Engineer: The target is the cytotoxic translational repressor of an alphaproteobacterial toxin-antitoxin system: MHTVIETPAYLASAKDENVTEEERNEIVSFLASNPDAGDIMAGTGGARKLRFGGRGKGKSGGYRIITFYADEDIPVFLLDIYRKDTQANLSKAERNELRKILTALPQAWRESVSKQVKKLRSRK

The starting nanobody, numbered sequentially along its chain, is: QVQLVESGGGLVQPRGSLRLSCAASGFTSLIRFVSWYRQAPGKEREMVSTINLKKGTINYSDSVKGRFTISRDNAKNTVYLHMNSLKPEDTAVYYCNAAIYGLSPWGQGTQVTVSS

Modelled complex:
Amino acid sequence: MHTVIETPAYLASAKDENVTEEERNEIVSFLASNPDAGDIMAGTGGARKLRFGGRGKGKSGGYRIITFYADEDIPVFLLDIYRKDTQANLSKAERNELRKILTALPQAWRESVSKQVKKLRSRK
Amino acid sequence: QVQLVESGGGLVQPRGSLRLSCAASGFTSLIRFVSWYRQAPGKEREMVSTINLKKGTINYSDSVKGRFTISRDNAKNTVYLHMNSLKPEDTAVYYCNAAIYGLSPWGQGTQVTVSS
């Protein structure tokens, strides 16, 4: 069972797509148990695209979820969500820019956790 | 590196107008949302307006609906907040925030003061 982080971009997109709280909970639960689900997006440094239907009622009407899972000590990050056929794939240039961001994300997360631990200890 | 630079704040009389700018650099094609927030002294930071740069969807807080307008200039990678009918309660530091895949940078803030 892994920690799942709903990023600001993901939450904003979920609101725009009217993703229900129940659906968000289903997505989080699924990825907590299946952190490497979905297909690798080439050139992004490890982003994945997951098809999530949620309801089991045929193939249309589902979501595409962009995730990032770099390592077992790093949460699964939910980067974006959109409905099928409502968003073009990232261009090669956009994938390269995303690679720059995602390559730095694991270290940034580890540093953030270290600061939080020191902060909690100093308050004791 | 992602940078957001706000400008356009200042002192204005009640019922006056201002235009704030949020100019973005770095990873601009990956920006999904740009939002304006504000924080008055002793209060929590609150959302003012947000724009979805892919779909064009715009949202306003109830306190600013009908008075403020968010817009964008894609060629300049800039988002604007047009503030009309300003009230003393609009006095705050205004912050720009971008939602990018994996990042959520903030600008430095720009002070808006509406004289009472």
């Amino acid at each position: 069972m892994h920690t799942v982080i709903e990023t600001p971009a993901y939450l904003a997109s979920a609101k725009d797509e009217n993703v229900t709280e129940e659906e968000r909970n289903e997505i989080v639960s699924f990825l907590a148990s299946n952190p490497d689900a979905g297909d690798i997006m080439a050139g992004t440094g490890g982003a994945r695209k997951l098809r999530f239907g949620g309801r089991g009622k045929g193939k249309s009407g589902g979501y595409r979820i962009i995730t990032f899972y770099a390592d077992e000590d790093i949460p699964v990050f939910l980067l974006d969500i959109y409905r099928k056929d409502t968003q073009a794939n990232l261009s090669k240039a956009e994938r390269n820019e995303l690679r720059k961001i995602l390559t730095a994300l694991p270290q940034a997360w580890r540093e953030s956790v270290s600061k939080q631990v020191k902060k909690l200890r100093s308050r004791k | 590196q992602v940078q957001l630079v706000e400008s356009g704040g200042g002192l204005v009389q009640p019922r006056g107008s201002l235009r704030l700018s949020c100019a973005a650099s770095g990873f601009t094609s990956l920006i999904r949302f740009v939002s304006w927030y504000r924080q008055a002294p002793g209060k929590e930071r609150e959302m003012v307006s947000t724009i979805n740069l892919k779909k064009g969807t715009i949202n306003y807080s109830d306190s600013v609906k009908g008075r403020f307008t968010i817009s964008r200039d894609n060629a300049k990678n800039t988002v604007y907040l047009h503030m009309n009918s300003l009230k003393p309660e609009d006095t705050a530091v205004y912050y720009c925030n971008a939602a990018i895949y994996g990042l959520s940078p903030w600008g430095q803030g720009t002070q808006v003061t509406v004289s009472s």

How does it sit?

Analyst: The nanobody's CDR1 lies against the target helix carrying Glu94, Glu97 and Ile101, and also reaches Asp80 and a second helix around Ala12. CDR2 meets that helix at Asp16 and Glu17, while CDR3 covers Pro8, Ala9 and a hydrophobic patch including Leu79 and Leu98. All structures and effects here are computed predictions, judged at the interface, rather than measurements.

Engineer: What about the nanobody mutations Phe27→Asp and Phe33→Trp?

Analyst: Phe27 rests on the target's Glu97, Lys100 and Ile101, and Phe33 on Ala12, Ser13 and Asp16. The mutant is predicted to be deleterious. Trp33 adds a hydrogen bond to Ser13, but the nanobody's Asn52 loses its bond to Asp16. Asp27 gives up packing and probably repels nearby Glu97.

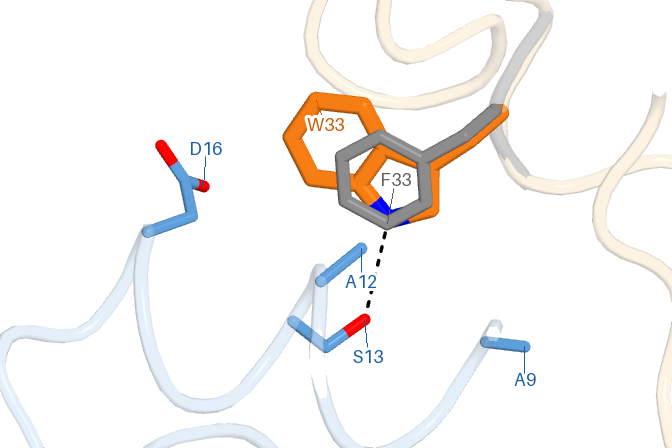
Phe33→Trp beside Ala12, Ser13 and Asp16, with the old side chain gray, the new one orange and target residues blue. The close-ups each come from a single predicted structure, whose polar contacts are dashed; the text goes by what most predictions agree on, which may be fewer bonds.

Engineer: And Ser29→Gly with Phe33→Ile?

Analyst: Ser29 only grazes the target's Glu94, while Phe33 spans Ala12, Ser13 and Asp16. The prediction is deleterious. Ile33 reaches only Ala12, and the nanobody's Phe27 and Tyr101 lose contacts too. Isoleucine may cover too little of the helix, though glycine could also loosen the loop.

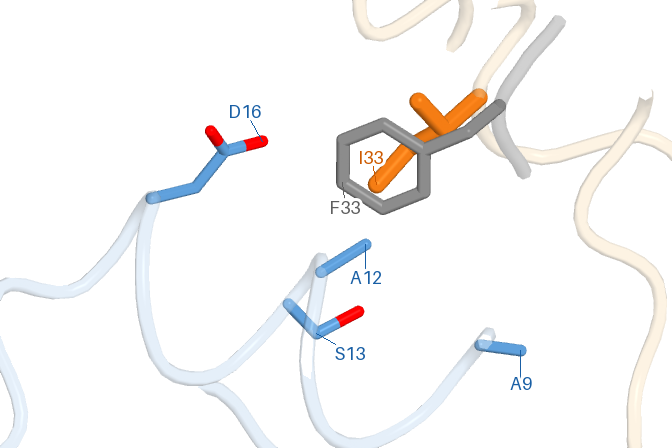
Phe33→Ile near the target's Ala12, Ser13 and Asp16.

Engineer: How do Leu30→Ile and Ile100→Leu fare?

Analyst: Leu30 sits against the target's Glu94, Glu97 and Leu98; Ile100 skims Ala9 and Ile101. The pair is predicted to be beneficial and becomes the best design so far. Ile30 trades Leu98 for Ile101, and the nanobody's backbone at 29 and 30 now hydrogen-bonds to Glu97. Leu100 remains peripheral, so better seating of CDR1 is a plausible reason.

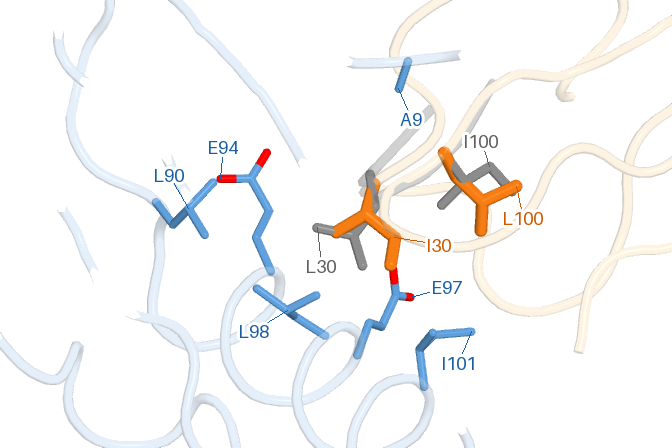
Leu30→Ile and Ile100→Leu with the target's Ala9, Glu97, Leu98 and Ile101.

Engineer: What does Lys55→Arg do?

Analyst: Lys55 forms a salt bridge with the target's Glu17. The swap is predicted to be neutral and is not kept. Arginine preserves the bridge and adds contact with Thr86, so either positive side chain seems to serve.

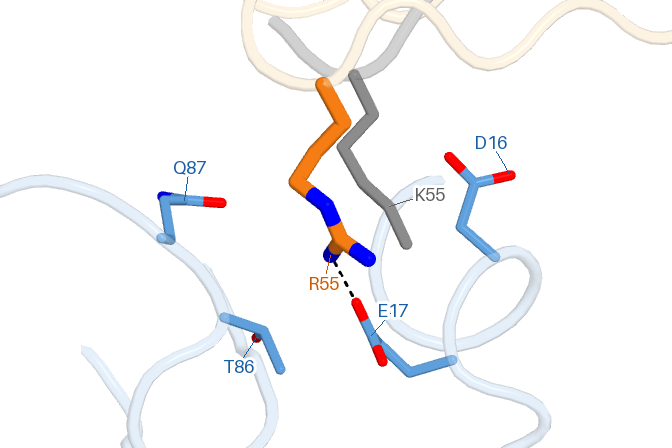
Lys55→Arg near the target's Glu17 and Thr86.

Engineer: Take Asn59→Tyr with Tyr101→Ile.

Analyst: Asn59 hardly reaches the target's Asp16. Tyr101 contacts Leu79, Asp80, Leu90 and Leu98, hydrogen-bonding to Asp80. This mutant is predicted to be deleterious. Tyr59 gains a hydrogen bond to Asp16, but Ile101 retains only Leu79 and Leu98. Losing the ring's reach and its hydroxyl probably outweighs the gain.

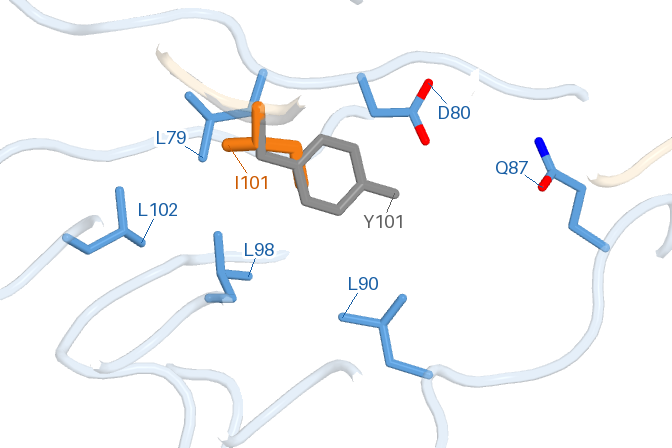
Tyr101→Ile among the target's Leu79, Asp80, Leu90 and Leu98.

Engineer: And Asn52→Tyr with Tyr101→Gly?

Analyst: Asn52 hydrogen-bonds to the target's Asp16, and Tyr101 fills the patch by Leu79. Together they are predicted to be strongly deleterious. No reliable bound structure emerges. Glycine would leave that patch uncovered, although either mutation could contribute.

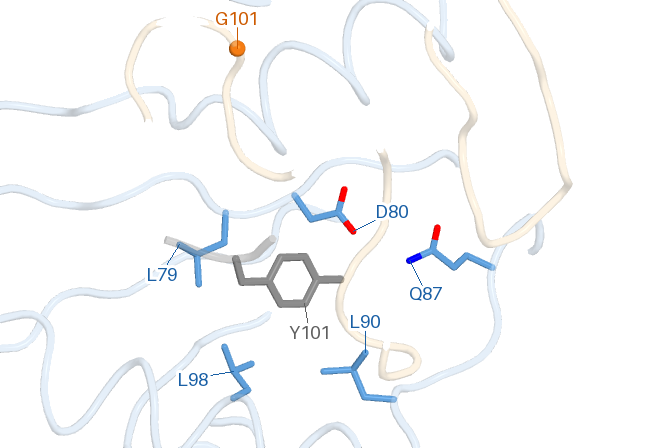
Tyr101→Gly, laid onto the earlier design's pose, near the target's Leu79, Asp80 and Leu98.

Engineer: What happens with Arg32→Gly and Thr57→Pro?

Analyst: Arg32 makes a salt bridge to the target's Asp80 and a hydrogen bond to Ser13; Thr57 leans on Asp16. The predicted effect is strongly deleterious. The nanobody cannot be placed with confidence. Removing the charge pair or distorting CDR2 with proline could each explain it.

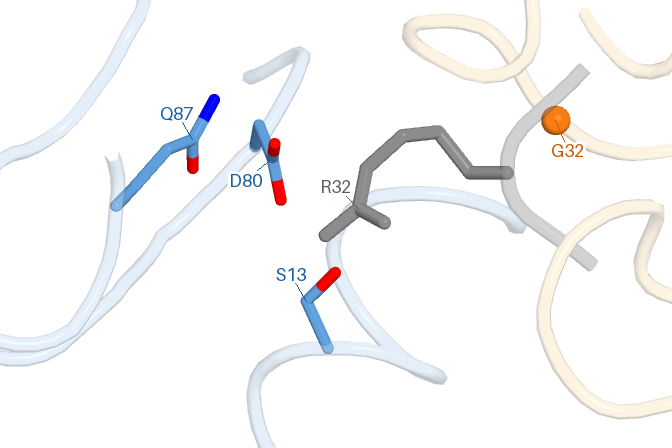
Arg32→Gly near the target's Ser13, Asp80 and Gln87.

Engineer: How about Ile30→Phe and Lys55→Tyr?

Analyst: Ile30 fits against the target's Glu94, Glu97 and Ile101, and Lys55 pairs with Glu17. The combination is predicted to be strongly deleterious. Its placement is uncertain, but phenylalanine may crowd the helix, and tyrosine cannot make the salt bridge.

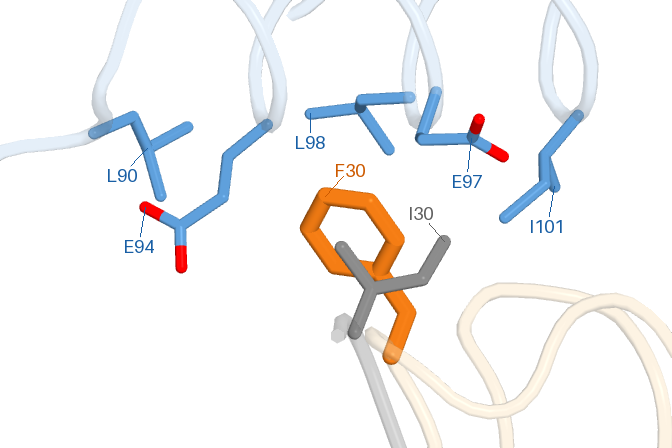
Ile30→Phe beside the target's Glu94, Glu97 and Ile101.

Engineer: What of Ser29→Arg with Ala99→Leu?

Analyst: Ser29 now hydrogen-bonds to the target's Glu97 through both backbone and side chain, and Ala99 touches Pro8 and Ala9. These mutations are predicted to be beneficial, and both join the best design so far. Arg29 keeps the backbone bond, forms a salt bridge with Glu97 and lies against Ala93. Leu99 keeps the same partners. Charge pairing and fuller packing may both help.

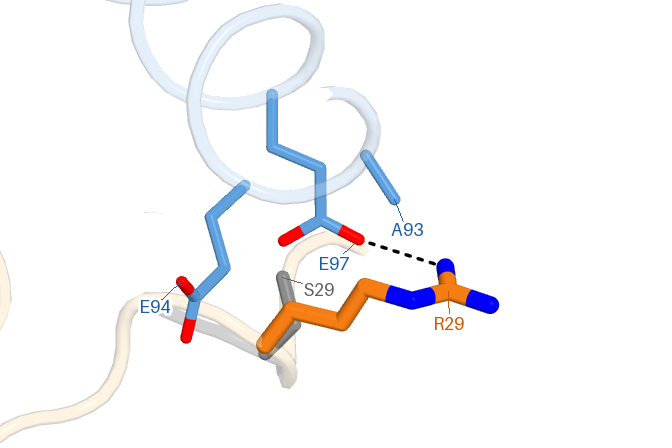
Ser29→Arg by the target's Ala93, Glu94 and Glu97.

Engineer: And Asn59→Leu with Leu103→Val?

Analyst: Asn59 is at the fringe near the target's Asp16, while Leu103 rests on Ile101. The prediction is strongly deleterious. There is no dependable model of this complex. Valine may fall short of Ile101, but the old contacts hardly explain so large a drop.

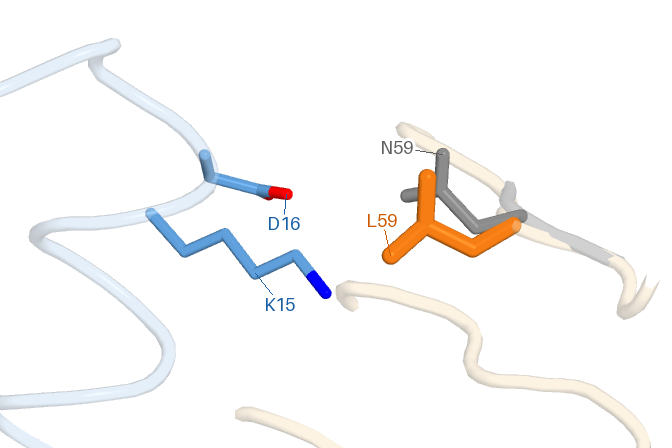
Asn59→Leu, laid onto the earlier design's pose, near the target's Lys15 and Asp16.

Engineer: Does Thr28→Ala matter?

Analyst: Thr28 just brushes the target's Glu97. The mutation is predicted to be neutral, and threonine stays. Alanine is equally marginal, suggesting this side chain contributes little.

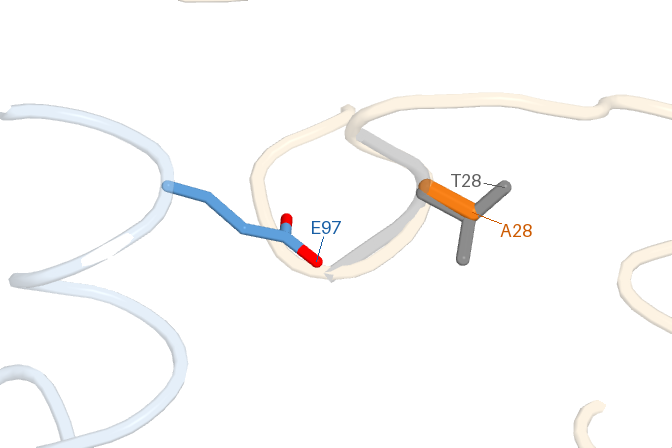
Thr28→Ala near the target's Glu97.

Engineer: What about Leu99→Trp?

Analyst: Leu99 covers the target's Pro8 and Ala9. On its own, this mutation is predicted to be strongly deleterious. Tryptophan keeps Ala9 but leaves Pro8 for Ala12. Its large ring is probably too bulky to sit close against this helix.

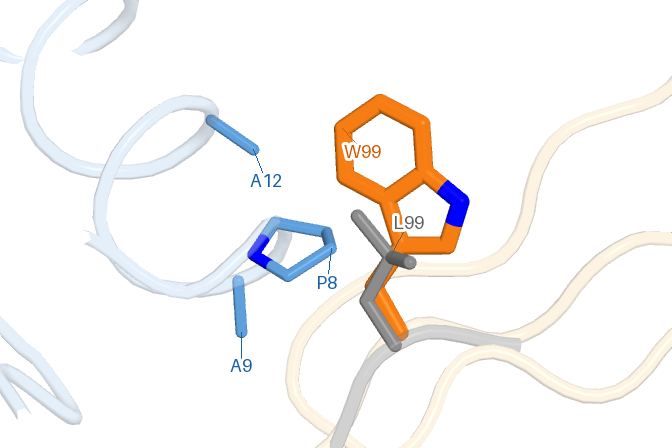
Leu99→Trp beside the target's Pro8, Ala9 and Ala12.

Engineer: And Gly102→Phe?

Analyst: Gly102 scarcely touches the target's Leu79. The mutant is predicted to be beneficial and becomes the best design so far. Phe102 packs against Thr7, Ile101 and Leu105, and the backbone of the nanobody's Tyr101 gains hydrogen bonds to Thr7 and Ala9. Covering this largely hydrophobic surface apparently outweighs the lost hydrogen bonds from Ile30 to Glu97, Arg32 to Gln87 and Tyr101 to Asp80.

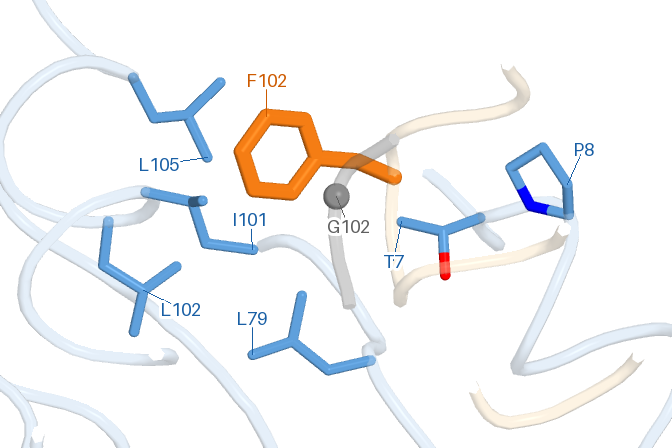
Gly102→Phe among the target's Thr7, Ile101 and Leu105.

Engineer: Suppose Thr57→Asn comes with Phe102→Gly.

Analyst: Thr57 contacts the target's Asp16, and Phe102 covers Thr7, Ile101 and Leu105. The pair is predicted to be deleterious. Asn57 hydrogen-bonds to Asp16, and the nanobody's Ile30 and Tyr101 regain their bonds to Glu97 and Asp80. However, the ring's packing and Tyr101's backbone bonds vanish, which likely matters more.

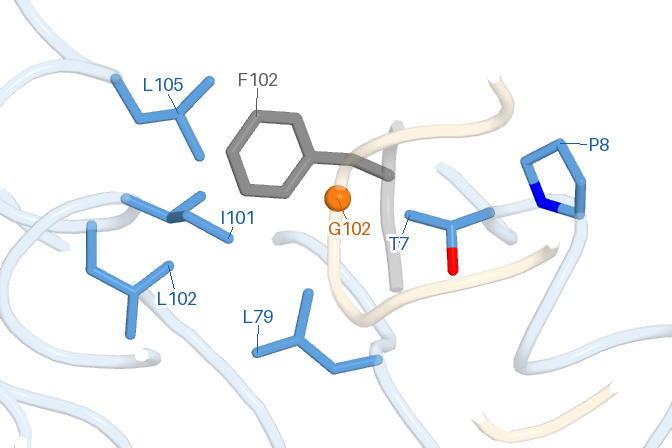
Phe102→Gly near the target's Thr7, Ile101 and Leu105.

Engineer: How do Arg29→Leu and Leu99→Ala compare?

Analyst: Arg29 pairs with the target's Glu97, and Leu99 sits on Pro8 and Ala9. The predicted result is deleterious. Leu29 preserves the packing and backbone bond but not the salt bridge, while Ala99 loses Pro8. Either loss could be responsible.

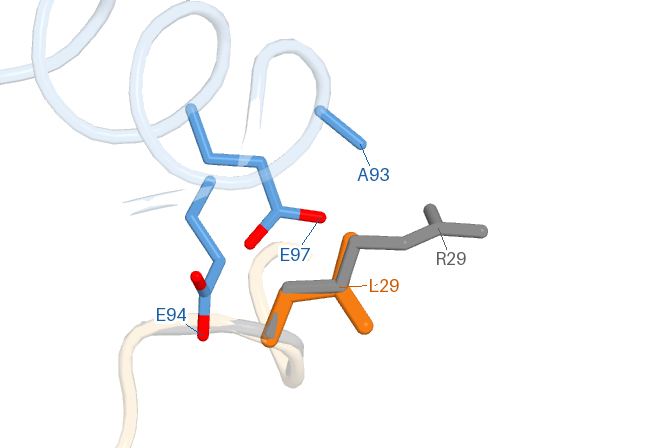
Arg29→Leu by the target's Ala93 and Glu97.

Engineer: What does Asn52→Tyr do alone?

Analyst: Asn52 hydrogen-bonds to the target's Asp16. The mutation is predicted to be neutral and is not carried forward. Tyr52 rests on Asp16 and bonds to Gln87 instead, apparently an even trade. That points to Tyr101→Gly as the earlier pair's problem, though the surrounding design differs.

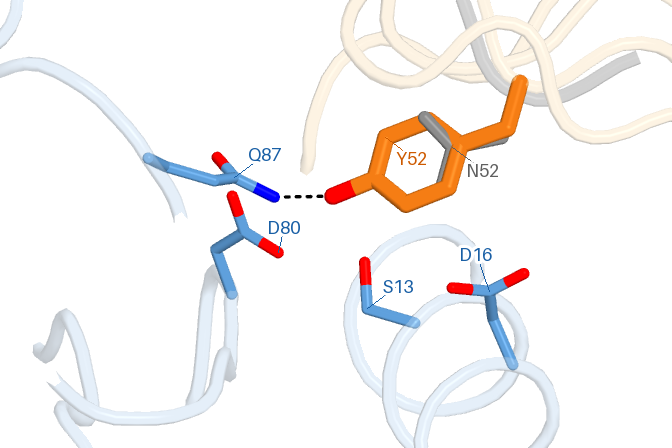
Asn52→Tyr near the target's Asp16 and Gln87.

Engineer: And Thr28→Glu with Arg29→Met?

Analyst: Thr28 lies at the edge of the target's Glu97, which Arg29 holds by a salt bridge and a backbone bond. This mutant is predicted to be strongly deleterious. Both new residues only graze the target, and the nanobody's Phe27 loses its packing on Glu97, Lys100 and Ile101. Removing a positive charge while adding a negative one probably pushes CDR1 off this acidic helix.

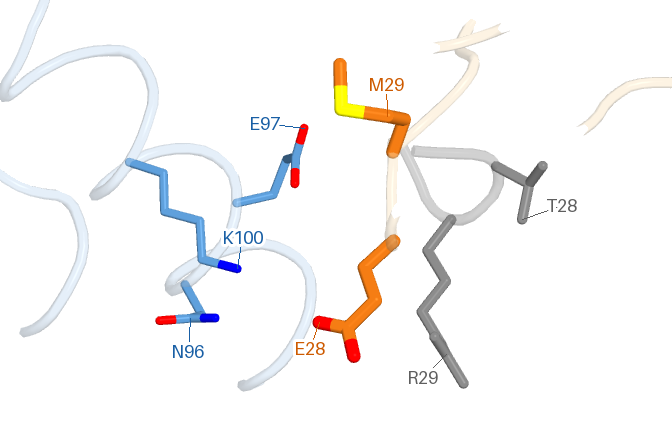
Arg29→Met and Thr28→Glu near the target's Glu97 and Lys100, with the old binder laid onto the new pose.

Engineer: Which design comes out best overall?

Analyst: The one carrying Ser29→Arg, Leu30→Ile, Ala99→Leu, Ile100→Leu and Gly102→Phe. It is predicted to be far better than the start, with a confidently modelled interface: QVQLVESGGGLVQPRGSLRLSCAASGFTRIIRFVSWYRQAPGKEREMVSTINLKKGTINYSDSVKGRFTISRDNAKNTVYLHMNSLKPEDTAVYYCNALLYFLSPWGQGTQVTVSS

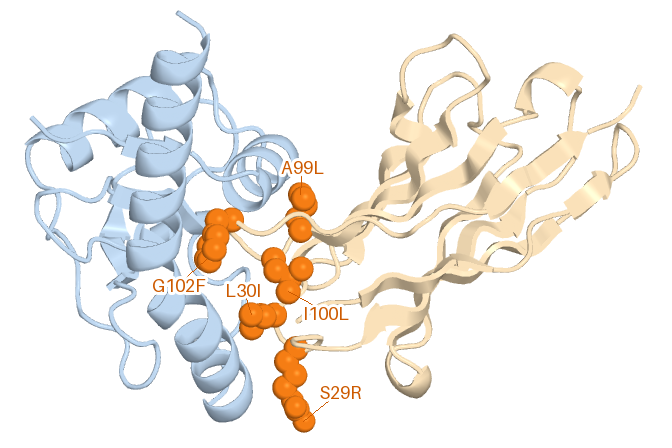
The final complex, with the target pale blue, the nanobody pale orange and side chains that differ from the start as orange spheres.

Engineer: So what does this target want from a binder?

Analyst: The predictions favor hydrophobic packing bordered by positive charges. In CDR3, that means tyrosine at 101 against the target's Leu79 and Leu98, phenylalanine at 102 over Ile101 and Leu105, and medium-sized leucines at 99 and 103. In CDR1, they favor phenylalanine at 27 and 33 and isoleucine at 30.

Around that packing, the nanobody's Arg29, Arg32, Lys54 and Lys55 pair with the target's Glu97, Asp80, Glu94 and Glu17, respectively. Position 28 tolerates alanine, 52 tyrosine and 55 arginine.

They disfavor tryptophan at 99, small residues at 101 or 102, and acidic side chains near Glu97. The support is clearest at 99 and 102, which were mutated singly; most other preferences are inferred from paired mutations or modelled contacts.